The target is an alpha-D-phosphohexomutase C-terminal domain-containing protein from Prevotellaceae, possibly just one domain of it.

Target sequence: MALFLTGLAKKKCKVSELRATFPNYTIAKNRIDLTPDTDIDAILHNIKDIYANDSNATVNDIDGVKIDFPDSWVHLRKSNTEPIIRVYSEAATIEQADALAKKITDIVN

Starting binder sequence: SSAALYAYLLRLEMDLRHDAFIVSDLDDSEEEDLIKKTGLTKEQEKKKMPKEFEAEFEAAVAAA

A model of the two together, with the target as the first chain:
Amino acid sequence: MALFLTGLAKKKCKVSELRATFPNYTIAKNRIDLTPDTDIDAILHNIKDIYANDSNATVNDIDGVKIDFPDSWVHLRKSNTEPIIRVYSEAATIEQADALAKKITDIVN
Amino acid sequence: SSAALYAYLLRLEMDLRHDAFIVSDLDDSEEEDLIKKTGLTKEQEKKKMPKEFEAEFEAAVAAA
């Protein structure tokens, strides 16, 4: 990877050639079903607080809560139309993306 | 450094995939909110995103 990036800087490589070297990251879509007793704002604040203390994570709460890790992310968003939290995640494999989503879902439940 | 540039560009690619996936998964109510904020439908946002990403990618490479 380092030799390729050095060659890119020196030789004006096409964007498409660089993008071809990136891993085939996969997005997973999951959900958390809500009950009438569920306090969505409290759930999102708790998740934010947990990961705000993680030096490997960057937290953005502009649209729900999105947590960025060096090579993955998870994003929780409230649904406008269904009593659910939508859980999106991306990692190097679908199994890893689902495992990340499950880790977050387990905190909520 | 070359490793820092690679990490930055990888993050940009992930951000594009994130934004594109969220926009494509919006329901009708969420798309109405998008149109109010941006003036664009989800199809129009999806067409615009690759151009914005390519411009940011090229700017980062040029700055390296």

Every structure and outcome here reflects a computational prediction of the interface, not a laboratory measurement.

Trial 1 makes the mutations A3M and F53M in the starting binder, the initial baseline. Ala3, in helix 1, grazes target Leu5, while Phe53, in helix 3, packs against target Arg19. The variant comes out behind in the prediction and is set aside. Met3 finds no lasting partner and Met53 only brushes Arg19, perhaps because a flexible chain supports arginine less well than a flat ring.

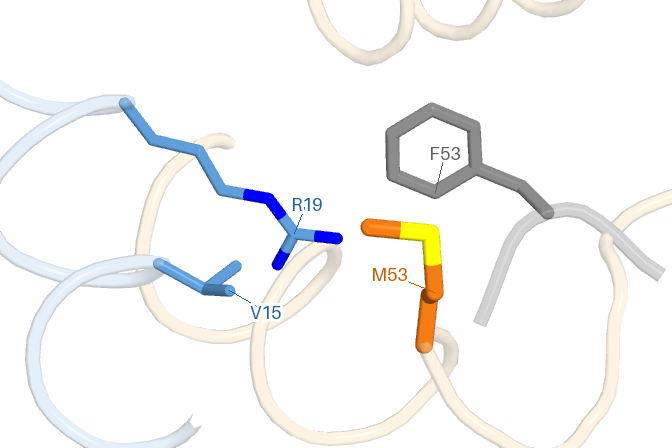
F53M near target Val15 and Arg19, with the old binder laid onto the new pose; the old side chain is gray, the new one orange and the target's residues blue. Dashes in these pictures mark polar contacts in a single prediction; a bond that most other predictions lack is treated as absent in the text.

Trial 2 combines L10P and S29D. Leu10, in helix 1, rests on target Phe22 and Tyr25, and Ser29, in helix 2, hydrogen-bonds to target Asn80. The pair is expected to hurt badly. The binder cannot be placed with confidence. Proline lacks the amide hydrogen a helix needs, making it the likelier cause, though Asp29 may contribute.

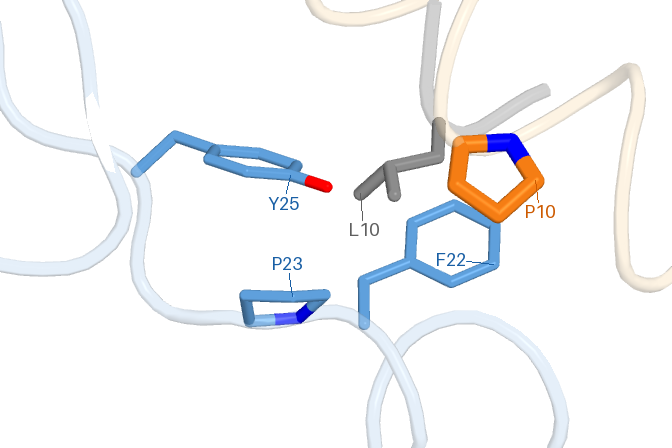
L10P beside target Phe22, Pro23 and Tyr25.

Trial 3 introduces Y8F and E13Q in helix 1. Tyr8 has no regular contact with the target, whereas Glu13 forms a salt bridge with target Arg19 and leans on target Phe22. The prediction puts this variant behind the baseline. The binder shifts, Phe8 stays unengaged, and the neutral Gln13 barely reaches either partner. The lost bridge could matter, but so could the missing tyrosine hydroxyl.

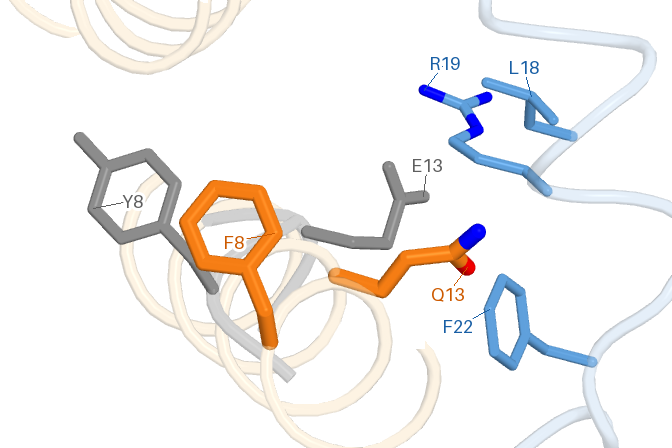
E13Q and Y8F, with target Leu18, Arg19 and Phe22.

Trial 4 pairs E30Q with F57W. Glu30, in helix 2, forms a salt bridge with target Arg86 and hydrogen-bonds to the backbone of target Asn80. Phe57, in helix 3, covers target Val15 and Leu18. The result falls far behind in the prediction, with no reliable binding arrangement. Glutamine cannot supply the charge for Arg86, and tryptophan may be too bulky for the hydrophobic patch.

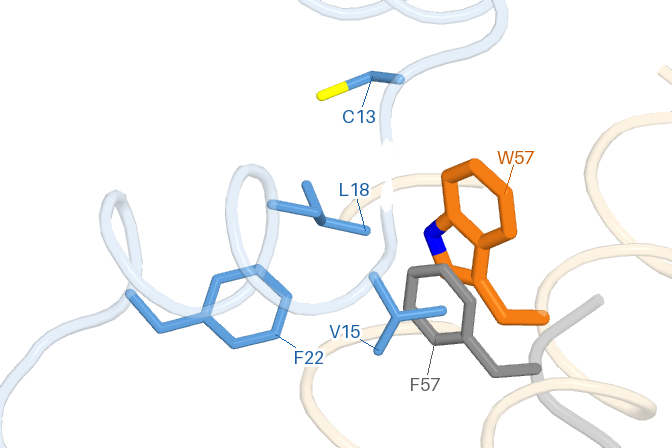
F57W near target Cys13, Val15, Leu18 and Phe22.

In trial 5, F53P and F57K replace the helix 3 rings that lie on target Arg19, Val15 and Leu18. These mutations are expected to hurt. Neither new residue holds a contact, and the binder moves, bringing its Leu5 and Leu9 against target Leu18. That packing presumably falls short of replacing two aromatic rings, and proline may also distort the helix.

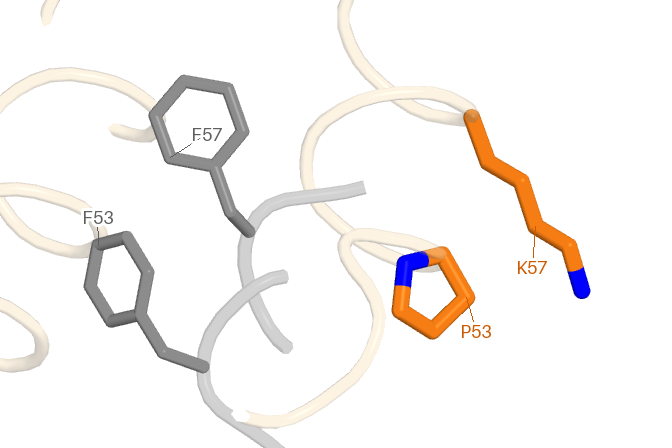
F57K and F53P, with the old binder laid onto the new pose and no target residue close enough to draw.

Trial 6 tests R17H and D27S. Arg17, in helix 1, lies against target Tyr25 and pairs with target Glu90. Asp27, in the loop after that helix, hydrogen-bonds to target Thr81 and pairs with target Arg86. The variant comes out far behind in the prediction, and its position on the target is uncertain. Both replacements are shorter and largely uncharged, so two salt bridges are probably lost together.

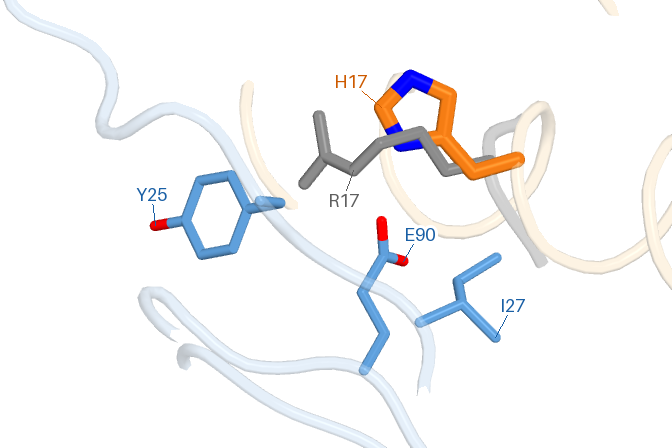
R17H with target Tyr25, Ile27 and Glu90.

Trial 7 brings together I22F and E30K. Ile22, late in helix 1, packs against target Arg77 and Tyr88, while Glu30 engages target Asn80 and Arg86. Together they are expected to hurt severely. No dependable placement emerges. Lysine would face Arg86 with a like charge, and phenylalanine may crowd the space that isoleucine fills.

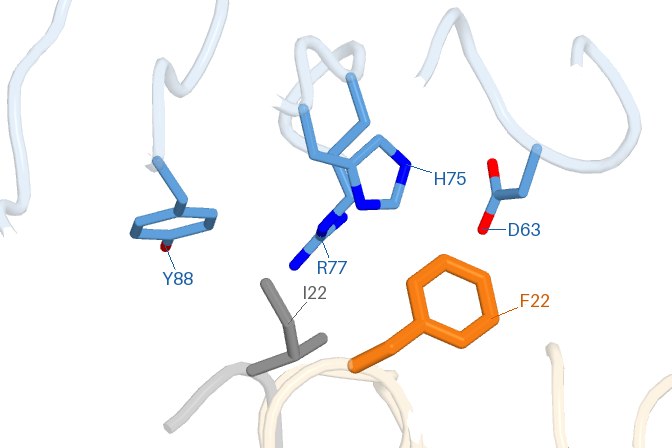
I22F among target Asp63, His75, Arg77 and Tyr88.

Trial 8 makes L9V and D33H. Leu9, in helix 1, lightly touches target Leu18 and Phe22, and Asp33, in helix 2, hydrogen-bonds to target Asn80. Here the baseline stays ahead in the prediction. Val9 does pack against Phe22, but His33 only skims target Asp63, Arg77 and Asn80. The missing hydrogen bond, or valine's poorer fit to helices, may outweigh the new packing.

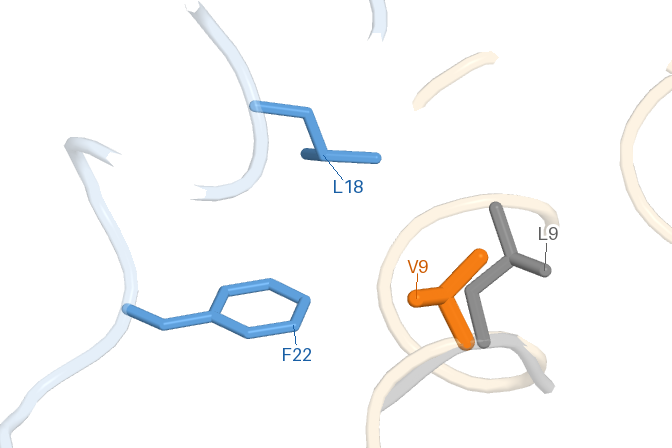
L9V next to target Leu18 and Phe22.

Trial 9 carries R11I and I22D. Arg11, in helix 1, sits near the like-charged target Lys66, but pairs with target Asp68 and hydrogen-bonds to the backbone of target Phe69 and Pro70. Ile22 rests on target Arg77 and Tyr88. The prediction leaves this variant far behind, without a trustworthy complex. Isoleucine cannot make arginine's polar bonds, and aspartate offers little packing surface, so either could be responsible.

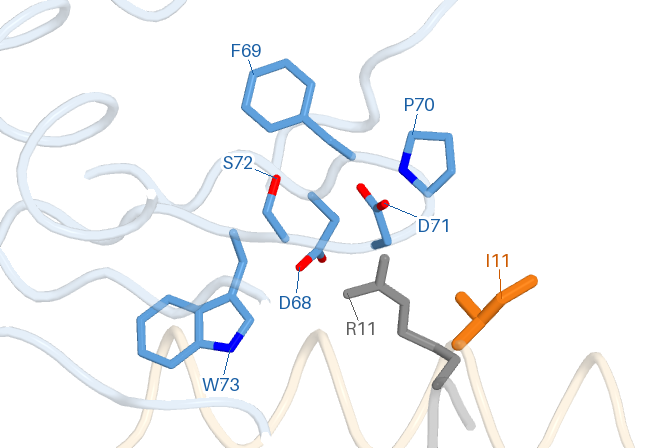
R11I beside target Asp68 through Trp73, with the variant laid onto the earlier design's pose.

Trial 10 applies L16A and L26M. Leu16, in helix 1, just reaches target Arg19, and Leu26, in the following loop, just reaches target Arg77. The mutations are expected to hurt. Ala16 has no stable contact, and Met26 remains marginal. Elsewhere, the salt bridge from binder Asp27 to target Arg86 disappears, although the contacts do not show why.

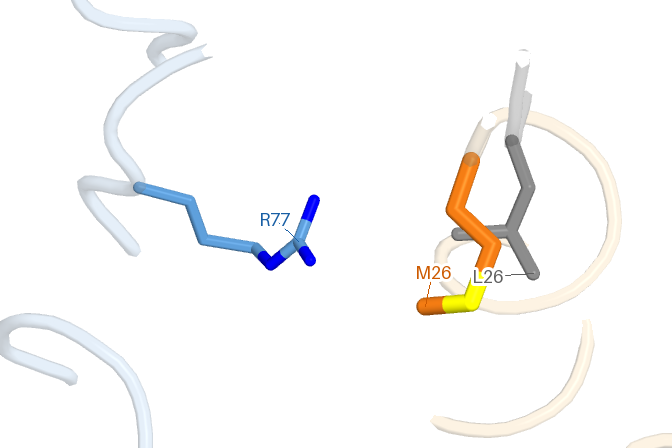
L26M beside target Arg77.

Trial 11 uses S29A and E30V, changing two helix 2 residues that hydrogen-bond to target Asn80, one of which also pairs with target Arg86. This design trails by a wide margin in the prediction. Its placement is unresolved, plausibly because nonpolar side chains cannot satisfy this polar part of the target.

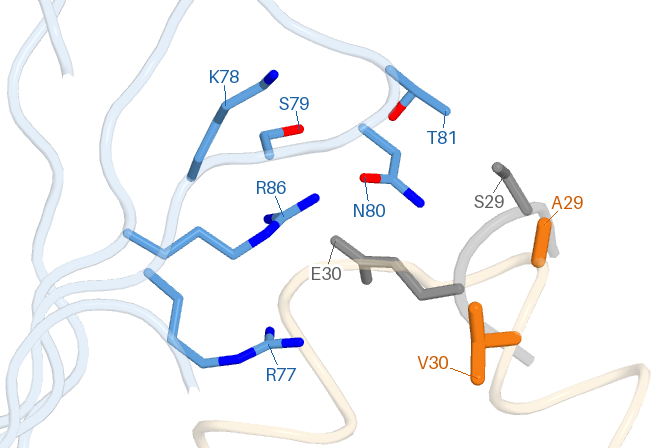
E30V and S29A near target Arg77 through Thr81 and Arg86, with the variant laid onto the earlier design's pose.

Trial 12 combines E13Q with E56K. Glu13 contacts target Arg19 and Phe22, while Glu56, in helix 3, has no consistent target partner. The variant comes out far ahead in the prediction and becomes the baseline. Gln13 packs against both Arg19 and Phe22, and Lys56 makes no lasting contact. Binder Leu5 and Tyr6 gain packing on target Phe4, and Leu5 also meets target Leu8.

Since E13Q also appears in the unfavorable trial 3, the accompanying mutation evidently matters. Lys56 may act indirectly, perhaps by easing repulsion within the acidic binder, but neither mutation is tested alone.

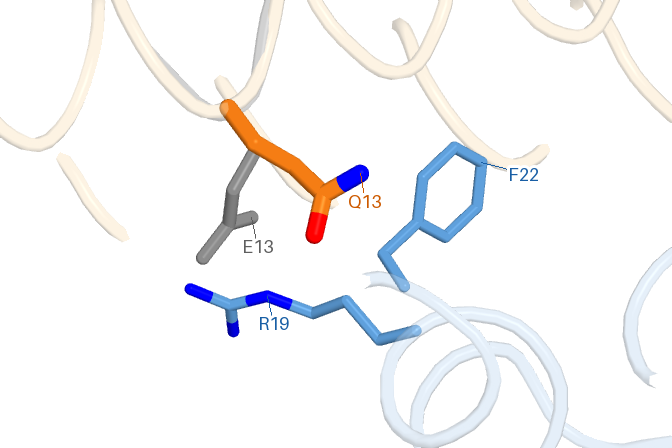
E13Q with target Arg19 and Phe22.

Trial 13 adds A3V and R17K to this baseline. Ala3 grazes target Met1, and Arg17 forms its salt bridge with target Glu90. The pair is expected to hurt greatly, and the binder has no well-defined position. Lysine keeps the charge, so arginine's reach and forked hydrogen-bonding tip may be what count, as would also fit trial 6. Val3 could be at fault as well.

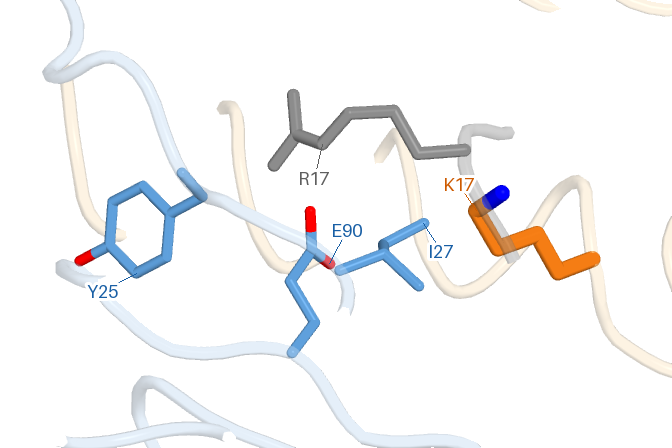
R17K near target Tyr25, Ile27 and Glu90, with the variant laid onto the earlier design's pose.

Trial 14 introduces M14R and A20M in helix 1. Met14 lies against target Asp71, Ser72, Trp73 and Glu90, while Ala20 makes no steady contact. The mutations are expected to help, and both join the baseline. Arg14 keeps the packing on Trp73, forms a salt bridge with target Asp68 and hydrogen-bonds to the backbone of target Phe69, Pro70 and Ser72. Met20 remains unengaged. Arginine seems well suited to a loop offering an acid and backbone carbonyls, though an indirect contribution from Met20 cannot be excluded.

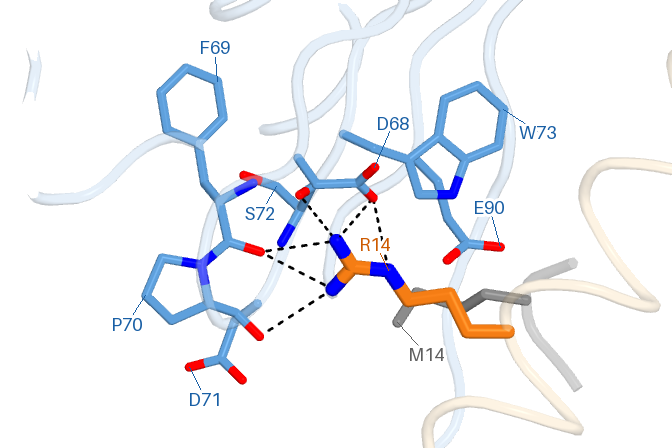
M14R with target Asp68 through Trp73 and Glu90.

Trial 15 makes E30H and A62S. Glu30 engages target Asn80 and Arg86, whereas Ala62, in helix 3, has no regular partner. The variant lands far behind in the prediction. His30 hydrogen-bonds to target Arg77 and Asn80 but makes no salt bridge to Arg86, and Ser62 gains nothing. Binder Asp27 also loses its hydrogen bond to target Thr81. All the replacements of Glu30 remove its negative charge and belong to variants that fare badly, suggesting that the charge matters, although each comes with a second mutation.

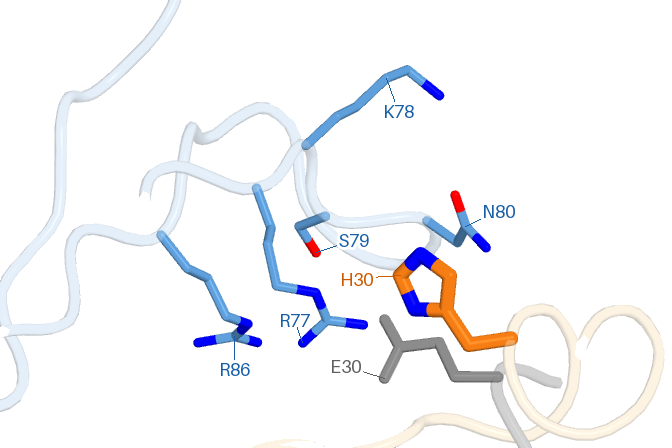
E30H near target Arg77 through Asn80 and Arg86.

Trial 16 pairs I22V with D25T. Ile22 packs against target Arg77 and Tyr88. Asp25, at the end of helix 1, forms a salt bridge with target Lys29 and a hydrogen bond with Tyr88. These mutations are expected to hurt substantially. Val22 retains only Arg77, and Thr25 merely rests on Tyr88. Lost reach at one position and lost charge at the other probably loosen the hold on the target's sheet.

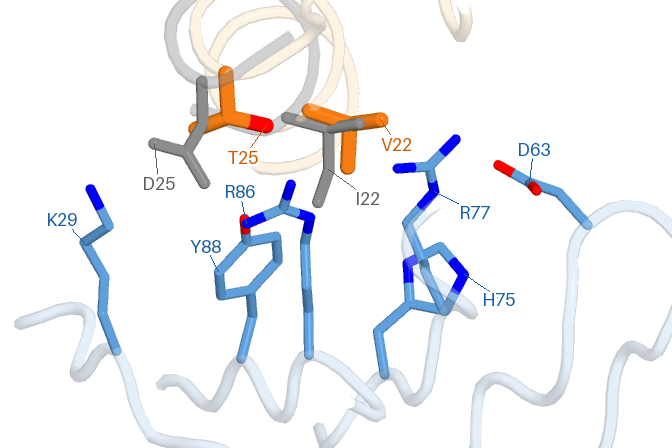
D25T and I22V with target Lys29, Asp63, His75, Arg77, Arg86 and Tyr88.

The best design overall is that of trial 14, carrying E13Q, M14R, A20M and E56K. It comes out far ahead of the starting binder in the prediction, with a confidently modelled interface.

Final binder sequence: SSAALYAYLLRLQRDLRHDMFIVSDLDDSEEEDLIKKTGLTKEQEKKKMPKEFEAKFEAAVAAA

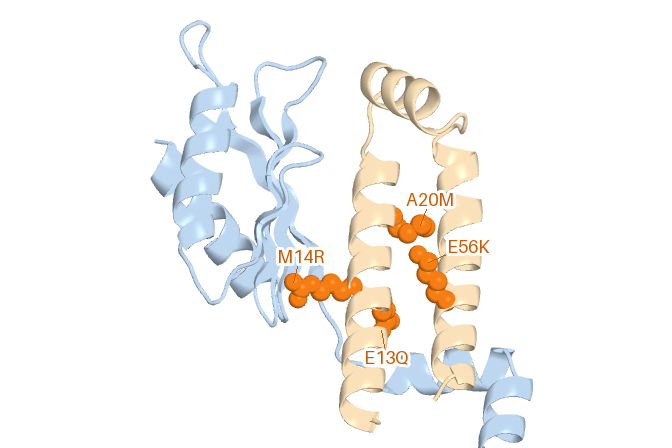
The final complex, with the target pale blue, the binder pale orange and the side chains that differ from the start as orange spheres.

For this target, the predictions favor a binder that matches distinct patches of charge. Arginines at binder positions 11 and 14 serve target Asp68, with Arg14 also bonding to the adjoining backbone, and another at 17 meets target Glu90. Acidic side chains suit binder position 25, opposite target Lys29, and positions 27 and 30, opposite target Arg86. Binder Ser29 and Asp33 supply hydrogen bonds to target Asn80, and binder His18 supplies one to target His75.

The favored packing puts binder Phe21 and Ile22 on target Tyr88, and binder Tyr6, Leu9 and Leu10 around target Phe22. Phenylalanines at binder positions 53 and 57 cover target Val15, Leu18 and Arg19. Glutamine at binder position 13 is favored in the company of Lys56.

The predictions argue against prolines within the helices, removing or reversing the acidic charges, replacing Arg17 even with lysine, and changing the size of Ile22 or the two helix 3 rings. Because every trial changes two residues, these preferences remain inferences about individual positions.